Side-chain swaps in an antibody against a PAS domain-containing protein

The target, a PAS domain-containing protein from Salipaludibacillus neizhouensis: MDISCKKILKENKNYYQSFYQYNPDAILSFDLAGIILNGNESVENLTGYSIRELRGSRLNSLVIEEIDSNLLHYLLIKAEEGLIENTKVAIRNKSGERVELAIQTAPLFVNDDVIGIYGILKG

The starting antibody Fv: VH: EVQLVQSGAEVKKPGESLKISCQAFGYRFIRYFIEWIRQMPGQGLEWIGLIDPLDSTTNYNENFKGQATLSADKSSSTAYLQWSSLKASDTAMYFCARQDYLDMYSRALLYWGQGTMVTVSS VL: DVVMTQTPLSLPVTPGEPASISCTSGQSVDDEYGRSLLHWYLQKPGQSPKLLIYKISNRFSGVPDRFSGSGSGTDFTLKISRVEAEDVGVYFCSQLKGNKSTFGQGTKLEIK

The predicted pose of the binder on its target:
Amino acid sequence: MDISCKKILKENKNYYQSFYQYNPDAILSFDLAGIILNGNESVENLTGYSIRELRGSRLNSLVIEEIDSNLLHYLLIKAEEGLIENTKVAIRNKSGERVELAIQTAPLFVNDDVIGIYGILKG
Amino acid sequence: EVQLVQSGAEVKKPGESLKISCQAFGYRFIRYFIEWIRQMPGQGLEWIGLIDPLDSTTNYNENFKGQATLSADKSSSTAYLQWSSLKASDTAMYFCARQDYLDMYSRALLYWGQGTMVTVSS
Amino acid sequence: DVVMTQTPLSLPVTPGEPASISCTSGQSVDDEYGRSLLHWYLQKPGQSPKLLIYKISNRFSGVPDRFSGSGSGTDFTLKISRVEAEDVGVYFCSQLKGNKSTFGQGTKLEIK
């Protein structure tokens, strides 16, 4: 592999990391059981929780209205079917404040395998 | 195919406890709520409660709080109903059912277990 | 908890004639978005209940068009335009609100 190819590959990796980490929208990843695996910095800003605090829990634990918790169940089912759905829910952030969120979910691929689900959260 | 298979009929005496199993087949167990309903002989349906198998979150009929306990075992894809201190009036057919989505906002009970007859007599 | 009251509790019907079953709630069954998860189930003899009508008026897949549901607020109705022998069983209304369900007492439909 010549020097030009190595440079392009390296720049592409950094480019993807930048899109994820510094994306203004909050991005969470979930396993196939719907358990939070990871998230970008915007998740912490939006929710007030660190990723360490969120890992191993469900977004449902933050949801204020039970009807919105049922909508999240529906979104997880549809994401596992390869479908993208959008809705709005309300959460309580770490400070106890109500935050209205738009939520979009989709399948998460690693090396062409579906290993989970990711969600894009917009405040 | 989606199927819920319940444990067999039981005969109990007043004051005994009960544990009924409901084993799920043909789908991802943690994805759907399981609801429990009982039907006394010749009578209507009484909702007992529901459980989310993912995190064991429950809601109960207020009339059965302190008597009914719902649990789920993810590793065996099995939901359980426990009932403490049975009375003769607890004689009933006990059903488990999976809550399904018909659309984004519509949920209903589409798949029911075969029922477990529990007879409480002295 | 929401109380659901059905009338009548017993409904003998001559084949080919219409039937009507009423379900009344003690409080509104609408959620905060104005939707009512008001359903009707049929339990045929010796079977588990099966979904018939969901969300007031929507027929579930495979349900004949002689079945219709209507209503709003606290008052709901199931109608069968022409009763057939296979319609024998117990009809239940149900509601789901706040992840809690309740059922009506049931209406036993019989051929006289």
């Amino acid at each position: 592999m010549d020097i030009s190819c190595k440079k392009i590959l390296k720049e592409n990796k950094n480019y993807y990391q930048s899109f994820y980490q510094y994306n203004p929208d909050a991005i969470l990843s979930f396993d196939l059981a719907g358990i939070i695996l990871n998230g970008n910095e915007s998740v912490e800003n939006l929710t007030g929780y660190s990723i360490r605090e969120l890992r191993g829990s469900r977004l449902n634990s933050l949801v204020i209205e039970e009807i919105d918790s049922n909508l999240l169940h529906y979104l997880l089912i549809k994401a596992e079917e390869g479908l993208i759905e959008n809705t709005k829910v309300a959460i309580r952030n770490k400070s106890g404040e109500r935050v209205e969120l738009a939520i979009q979910t989709a399948p998460l691929f690693v090396n062409d395998d579906v290993i989970g689900i990711y969600g894009i959260l917009k405040g | 195919e989606v199927q819920l298979v319940q444990s067999g009929a039981e005969v109990k005496k007043p004051g005994e406890s009960l544990k009924i199993s409901c084993q799920a087949f043909g789908y991802r167990f943690i994805r759907y709520f399981i609801e429990w309903i009982r039907q006394m002989p010749g009578q209507g349906l009484e909702w007992i409660g529901l459980i989310d198998p993912l995190d064991s979150t429950t809601n109960y009929n207020e009339n059965f709080k302190g008597q009914a306990t719902l649990s789920a075992d993810k590793s065996s894809s099995t939901a359980y109903l426990q009932w403490s201190s049975l009375k003769a009036s607890d004689t009933a057919m006990y059903f488990c059912a999976r809550q399904d989505y018909l659309d984004m906002y519509s949920r209903a009970l589409l798949y029911w277990g075969q029922g477990t007859m529990v007879t409480v007599s002295s | 908890d929401v109380v659901m009251t059905q009338t009548p509790l017993s409904l003998p019907v001559t084949p080919g004639e219409p039937a009507s079953i009423s379900c009344t709630s003690g409080q509104s069954v609408d959620d905060e978005y104005g939707r009512s998860l008001l359903h009707w189930y049929l339990q045929k003899p010796g079977q588990s209940p099966k979904l018939l009508i969901y969300k007031i008026s929507n027929r579930f897949s495979g349900v004949p068009d002689r079945f219709s549901g209507s209503g709003s607020g606290t008052d709901f109705t199931l109608k069968i335009s022409r009763v057939e022998a296979e319609d024998v069983g117990v009809y239940f209304c149900s509601q789901l609100k706040g992840n809690k369900s309740t059922f009506g007492q049931g209406t036993k439909l019989e051929i006289k």

The site centers on a helical stretch of the target from Ser69 to Glu80, where polar Asn70 and His73 sit among Leu71, Tyr74 and Ile77. Nearby target loops supply Leu32, Ala33, Arg58 and Glu65. Antibody residues are marked heavy or light, and numbering is sequential along each chain. Every structure and binding effect we discuss is computed, not measured.

1. We begin by swapping heavy arginine 107 to glutamine, and the mutant comes out about level with the start in the prediction. This CDR-H3 arginine rests against target Asn70, which glutamine only grazes. That contact seems to matter little in this setting, and we keep the starting design.

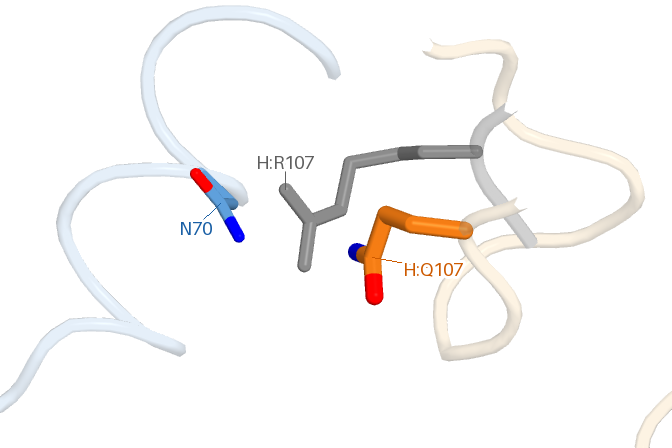
Heavy arginine 107 (gray) to glutamine (orange), beside target Asn70 (blue). The close-ups each come from a single predicted structure, whose polar contacts are dashed; the description keeps to bonds found in a majority of the models.

2. Next is heavy arginine 28 to tryptophan, which the calculation disfavors. The CDR-H1 arginine forms a salt bridge with target Glu80. Tryptophan cannot supply that charge, a plausible cost, although the mutant's placement is too uncertain to tell us its contacts.

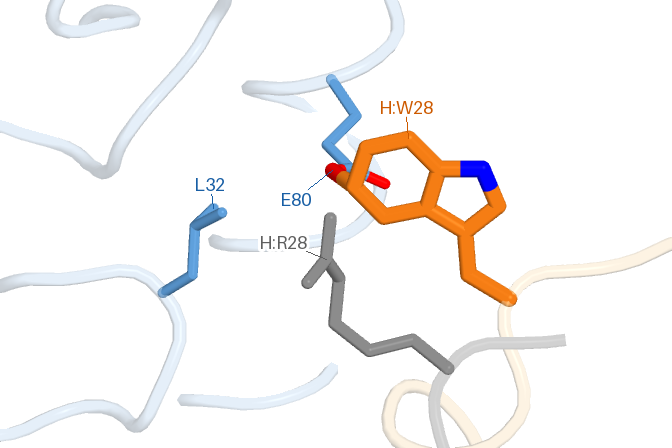
Heavy arginine 28 to tryptophan, with target Leu32 and Glu80.

3. Heavy tyrosine 101 to glutamine comes out far behind in the prediction. This CDR-H3 tyrosine lies across target Asn70, His73, Tyr74 and Ile77 and hydrogen-bonds to the Asn70 backbone. We have no reliable structure for the mutant, but glutamine probably cannot cover the helix as the ring does.

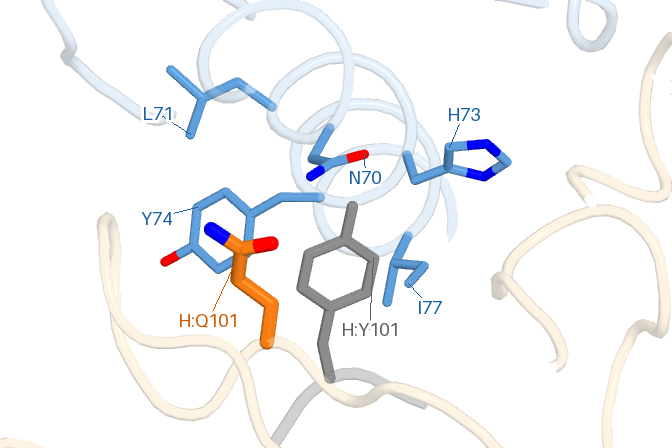
Heavy tyrosine 101 to glutamine, with target Asn70, His73, Tyr74 and Ile77.

4. Now three swaps arrive together: heavy phenylalanine 33 to glutamate, heavy glutamine 99 to valine and light asparagine 58 to threonine. The calculation favors this mutant, making it the best design so far. Heavy Phe33 leans on target Asn70 and His73; glutamate stays against His73 and adds a hydrogen bond to target Ser69. Target Asn70 also trades its hydrogen bonds with heavy Tyr101 and light Asn99 for one with the heavy Met104 backbone. The other swapped positions have no lasting target contact before or after, but we cannot separate their effects, and all three swaps go forward.

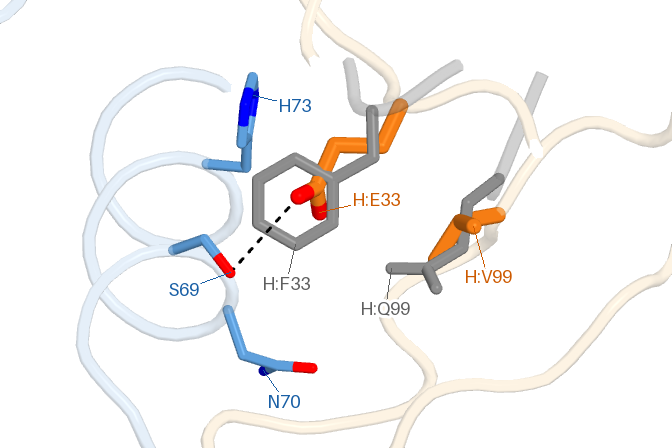
Heavy phenylalanine 33 to glutamate and heavy glutamine 99 to valine, with target Ser69, Asn70 and His73.

5. On that background, heavy arginine 28 to asparagine falls behind in the prediction. The salt bridge to target Glu80 becomes a hydrogen bond, and the new bonds to target Ser69 and Asn70 disappear. Taken with the tryptophan result, this suggests that a long, positive side chain suits Glu80.

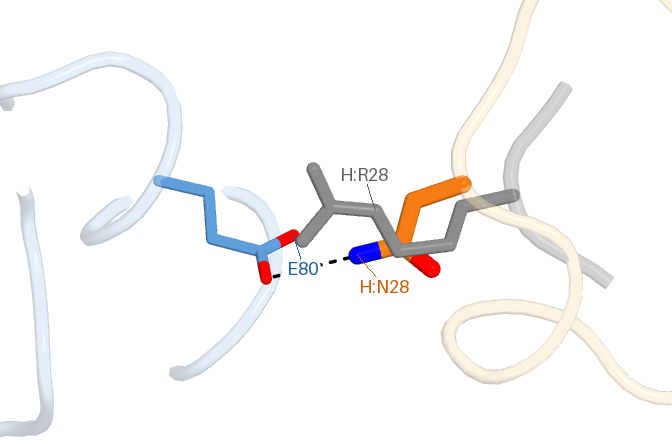
Heavy arginine 28 to asparagine, beside target Glu80.

6. Heavy aspartate 55 to leucine comes out ahead in the prediction and joins the best design so far. The CDR-H2 aspartate lies against target Arg58 and forms a salt bridge with it. Leucine gives up the bridge, keeps the packing and reaches target Leu72. Arginine has a long nonpolar stem, and covering it may be worth more here than pairing its charge.

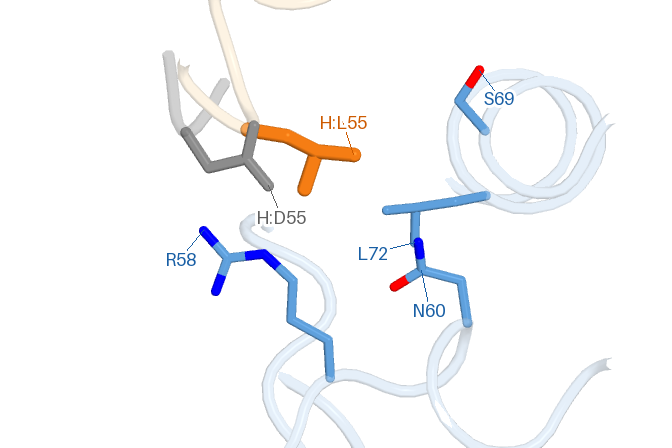
Heavy aspartate 55 to leucine, with target Arg58 and Leu72.

7. Swapping heavy tyrosine 101 to tryptophan is strongly disfavored by the calculation. Tyrosine still spans the target helix from Asn70 to Ile77, while the mutant cannot be placed with confidence. Since glutamine also fares badly, the position appears to need a ring of about tyrosine's size.

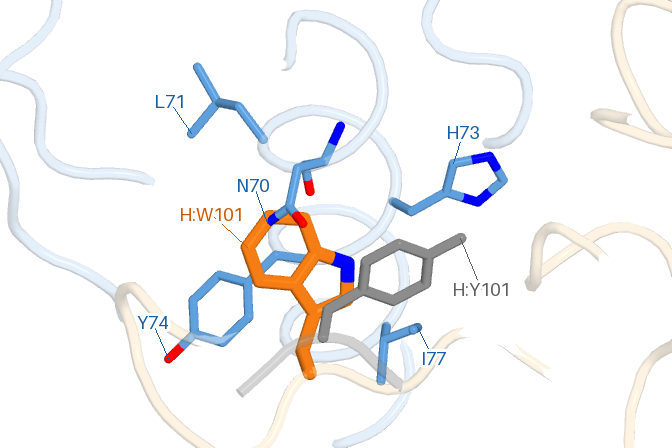
Heavy tyrosine 101 to tryptophan, laid onto the earlier design's pose, with target Asn70, His73, Tyr74 and Ile77.

8. With heavy methionine 104 to phenylalanine, the mutant lands far behind in the prediction. Methionine fits against target Leu71, Tyr74, Glu85 and Thr87 while its backbone bonds to Asn70. The mutant's arrangement is unresolved; perhaps a bulky ring cannot fit where the flexible chain does.

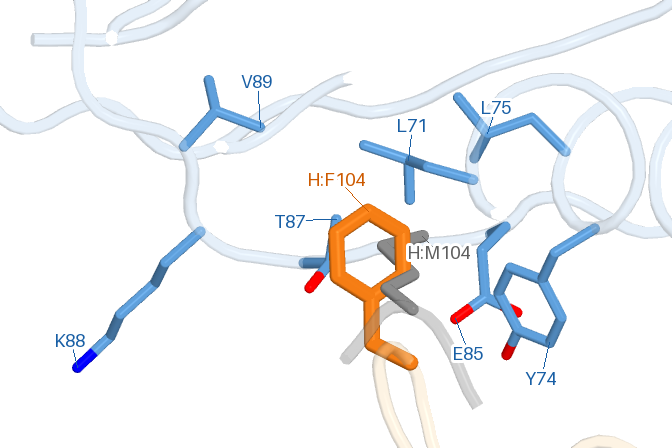
Heavy methionine 104 to phenylalanine, with target Leu71, Tyr74, Glu85 and Thr87.

9. Heavy methionine 104 to proline is favored by the calculation and gives us a new best design so far. Proline retains the backbone bond to target Asn70 and the packing on Tyr74 and Thr87, and adds a hydrogen bond between its backbone and that of target Leu71. Heavy Tyr105 now meets target Lys88 and the heavy Ser106 backbone bonds to Asn70, though heavy Leu55 leaves target Leu72. Proline restricts backbone motion, so it may hold CDR-H3 in a matching shape.

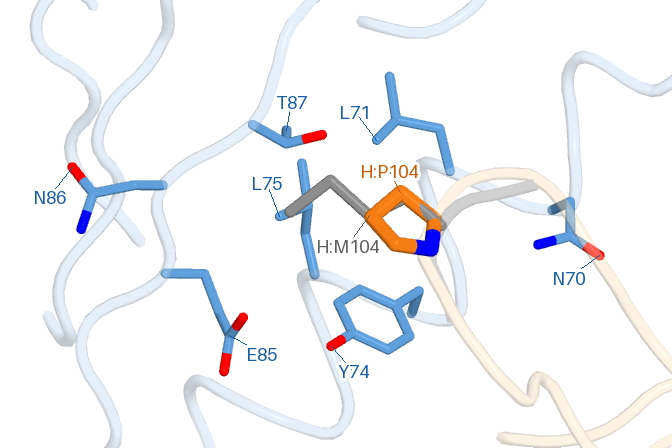
Heavy methionine 104 to proline, with target Asn70, Leu71, Tyr74 and Thr87.

10. This mutant combines heavy tyrosine 32 to arginine, heavy tyrosine 105 to glutamate and light arginine 35 to lysine. It comes out far behind in the prediction. Heavy position 32 keeps touching target Ile77, and light position 35 moves its salt bridge from target Glu65 to Asp68. Heavy Tyr105 contacts target Glu65, Leu71 and Lys88 and bonds to the Lys88 backbone, whereas glutamate merely brushes Asn70. That loss looks costly, but heavy Arg31 and Asp52 also lose contacts, and no single swap can be blamed.

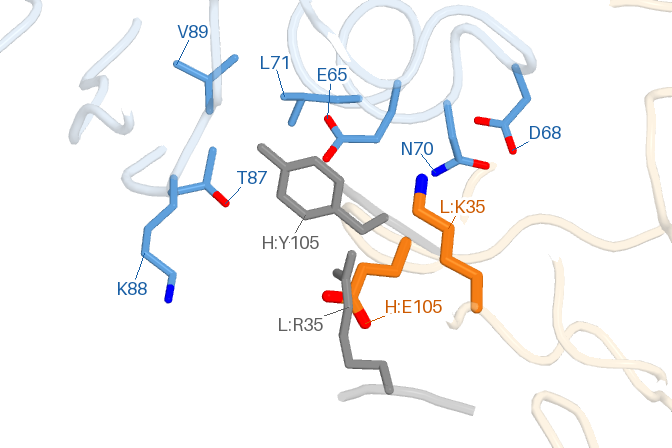
Heavy tyrosine 105 to glutamate and light arginine 35 to lysine, with target Glu65, Asp68, Leu71 and Lys88.

11. Take heavy leucine 54 to tyrosine, heavy tyrosine 101 to serine and heavy aspartate 103 to serine together: the calculation strongly disfavors them. Beforehand, the leucine touches target Ala33 and His73, the tyrosine covers the helix, and the aspartate's backbone bonds to target Asn70. No dependable pose emerges afterward. Losing heavy Tyr101 is a likely contributor, given the earlier single swaps.

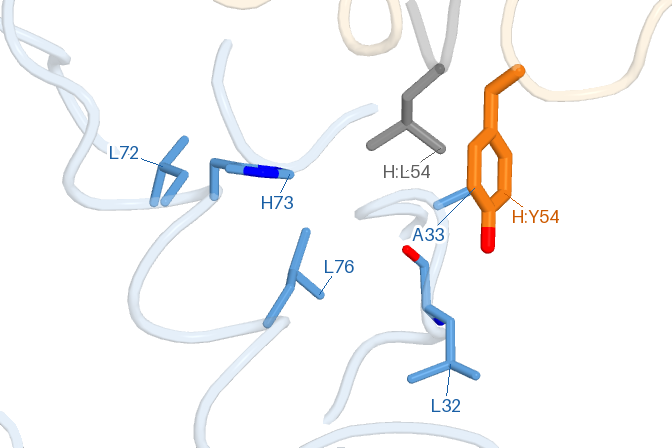
Heavy leucine 54 to tyrosine, with target Leu32, Ala33 and His73.

12. Heavy proline 104 to glutamate trails the best design so far in the prediction. Glutamate packs against target Leu71, Tyr74 and Thr87, but loses the backbone bond to Leu71 and puts a negative charge near target Glu85. Heavy Tyr105 and light Arg35 also lose their hold on target Glu65. Both repulsion and a looser loop could contribute.

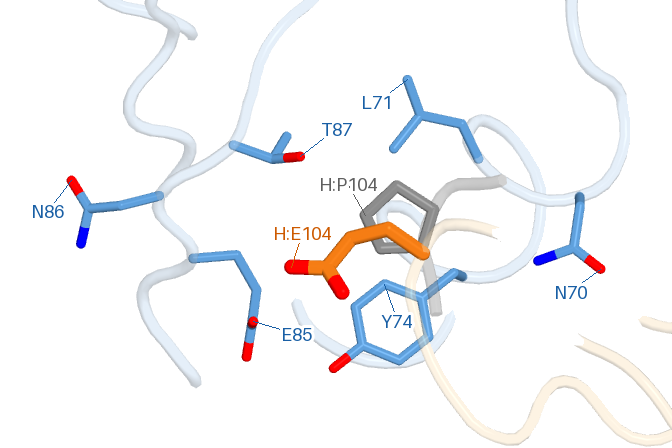
Heavy proline 104 to glutamate, with target Leu71, Tyr74, Glu85 and Thr87.

13. The prediction puts heavy arginine 31 to methionine far behind. This arginine pairs with target Glu80, bonds to the target Leu32 backbone and lies along Leu76 and Ile77, while its own backbone bonds to target His73. The mutant's geometry is uncertain, but a nonpolar chain presumably cannot replace the charged, hydrogen-bonding tip.

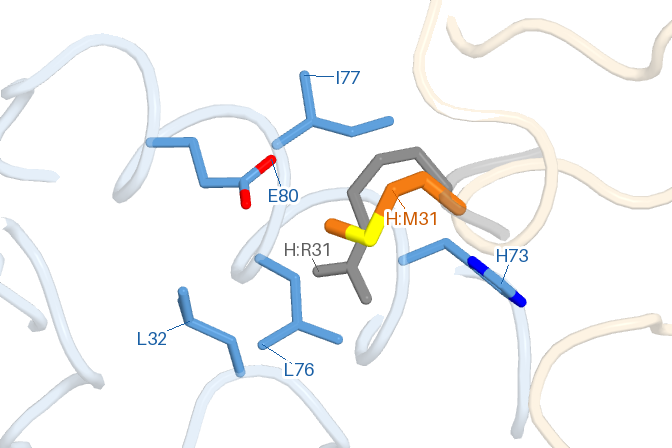
Heavy arginine 31 to methionine, laid onto the earlier design's pose, with target Leu32, His73, Leu76, Ile77 and Glu80.

14. Heavy aspartate 52 to lysine is heavily disfavored by the calculation. Aspartate sits against target His73 and hydrogen-bonds to it. Lysine is longer and oppositely charged, which probably spoils that pairing, though we lack a trustworthy structure to show it.

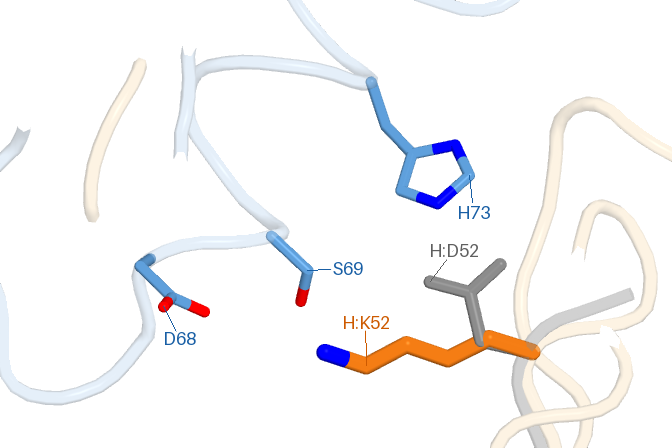
Heavy aspartate 52 to lysine, laid onto the earlier design's pose, with target Asp68, Ser69 and His73.

15. Here we have heavy leucine 55 to phenylalanine, heavy tyrosine 105 to leucine and heavy arginine 107 to lysine. Together they come out behind in the prediction. Phenylalanine adds a backbone bond to target Arg58 and reaches Asn60 and Leu72. However, heavy Leu105 loses the tyrosine's grip around target Lys88, and lysine lacks arginine's hydrogen bonds to target Ser69 and Asn70. Backbone bonds from heavy Pro104 to target Leu71 and from heavy Ser106 to target Asn70 also vanish. The CDR-H3 losses may outweigh the CDR-H2 gains.

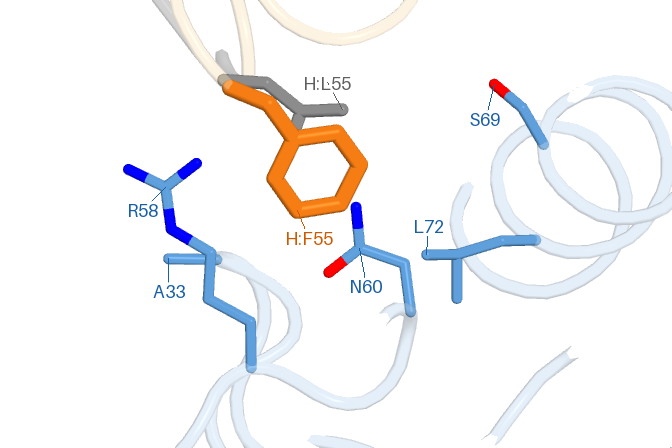
Heavy leucine 55 to phenylalanine, with target Arg58, Asn60 and Leu72.

16. The calculation strongly disfavors heavy proline 104 to lysine. Lysine touches target Leu71, Tyr74 and Thr87 and bonds to the Asn86 backbone, but gives up proline's backbone bonds to target Asn70 and Leu71. Heavy Glu33 and Asp103 lose hydrogen bonds too. Across the swaps at this position, backbone fit seems more valuable than side-chain reach.

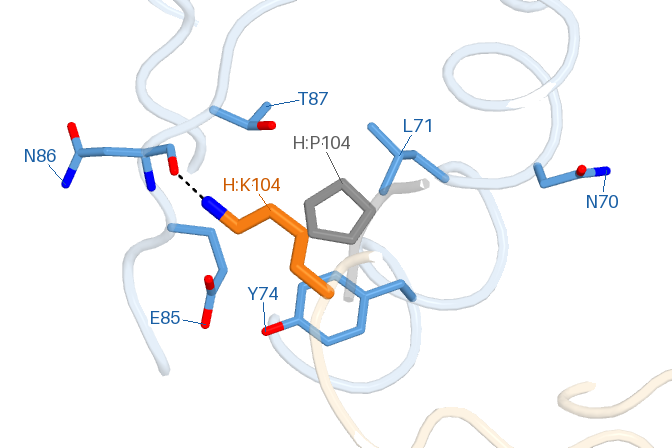
Heavy proline 104 to lysine, with target Asn70, Leu71, Tyr74 and Asn86.

17. Heavy arginine 107 to methionine ends up far behind in the prediction. Arginine now lies against target Ile67 and Asn70 and hydrogen-bonds to Ser69 and Asn70; methionine keeps only the Asn70 packing. Heavy Glu33, Asp103 and Pro104 lose their bonds to target Ser69 or Asn70, although light Asn99 regains its own. Glutamine is tolerated here in the starting design, so arginine apparently becomes important once this polar network forms.

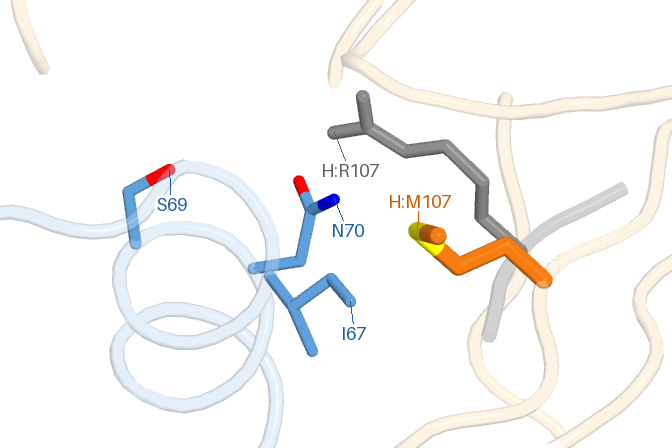
Heavy arginine 107 to methionine, with target Ile67, Ser69 and Asn70.

The best design overall is mutant 9, which comes out far ahead of the start in the prediction and has a confidently modelled interface. It carries heavy phenylalanine 33 to glutamate, aspartate 55 to leucine, glutamine 99 to valine and methionine 104 to proline, plus light asparagine 58 to threonine.

Its sequence: VH: EVQLVQSGAEVKKPGESLKISCQAFGYRFIRYEIEWIRQMPGQGLEWIGLIDPLLSTTNYNENFKGQATLSADKSSSTAYLQWSSLKASDTAMYFCARVDYLDPYSRALLYWGQGTMVTVSS VL: DVVMTQTPLSLPVTPGEPASISCTSGQSVDDEYGRSLLHWYLQKPGQSPKLLIYKISTRFSGVPDRFSGSGSGTDFTLKISRVEAEDVGVYFCSQLKGNKSTFGQGTKLEIK

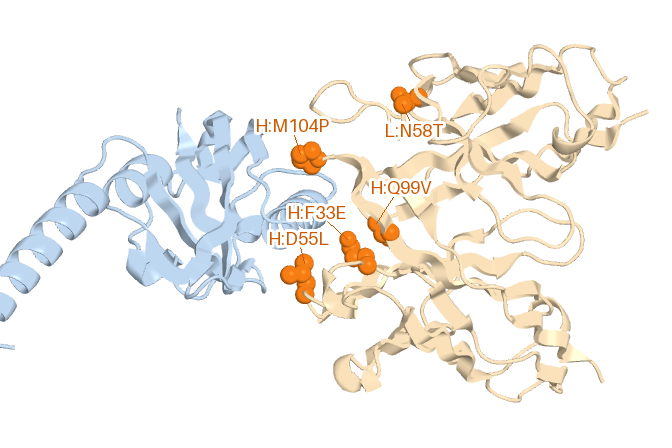
The final complex, with the target pale blue, the antibody pale orange and side chains that differ from the start as orange spheres.

So what does this target want? The predictions favor an interface carried mainly by the heavy chain: arginines at heavy 28 and 31 facing target Glu80, aspartate at heavy 52 against target His73, and tyrosine at heavy 101 across the helix. They prefer leucine to aspartate at heavy 55, and proline at heavy 104, where the backbone meets target Asn70 and Leu71. With that loop in place, they favor arginine at heavy 107 for target Ser69 and Asn70. Heavy Glu33 and Tyr105 also look useful, though their evidence comes from combined swaps.

The predictions argue against removing the CDR-H1 arginines' charges, reversing the charge at heavy 52, shrinking or enlarging heavy 101, and putting an aromatic or charged side chain at heavy 104. Extra packing does not appear to repay lost hydrogen bonds around target Asn70.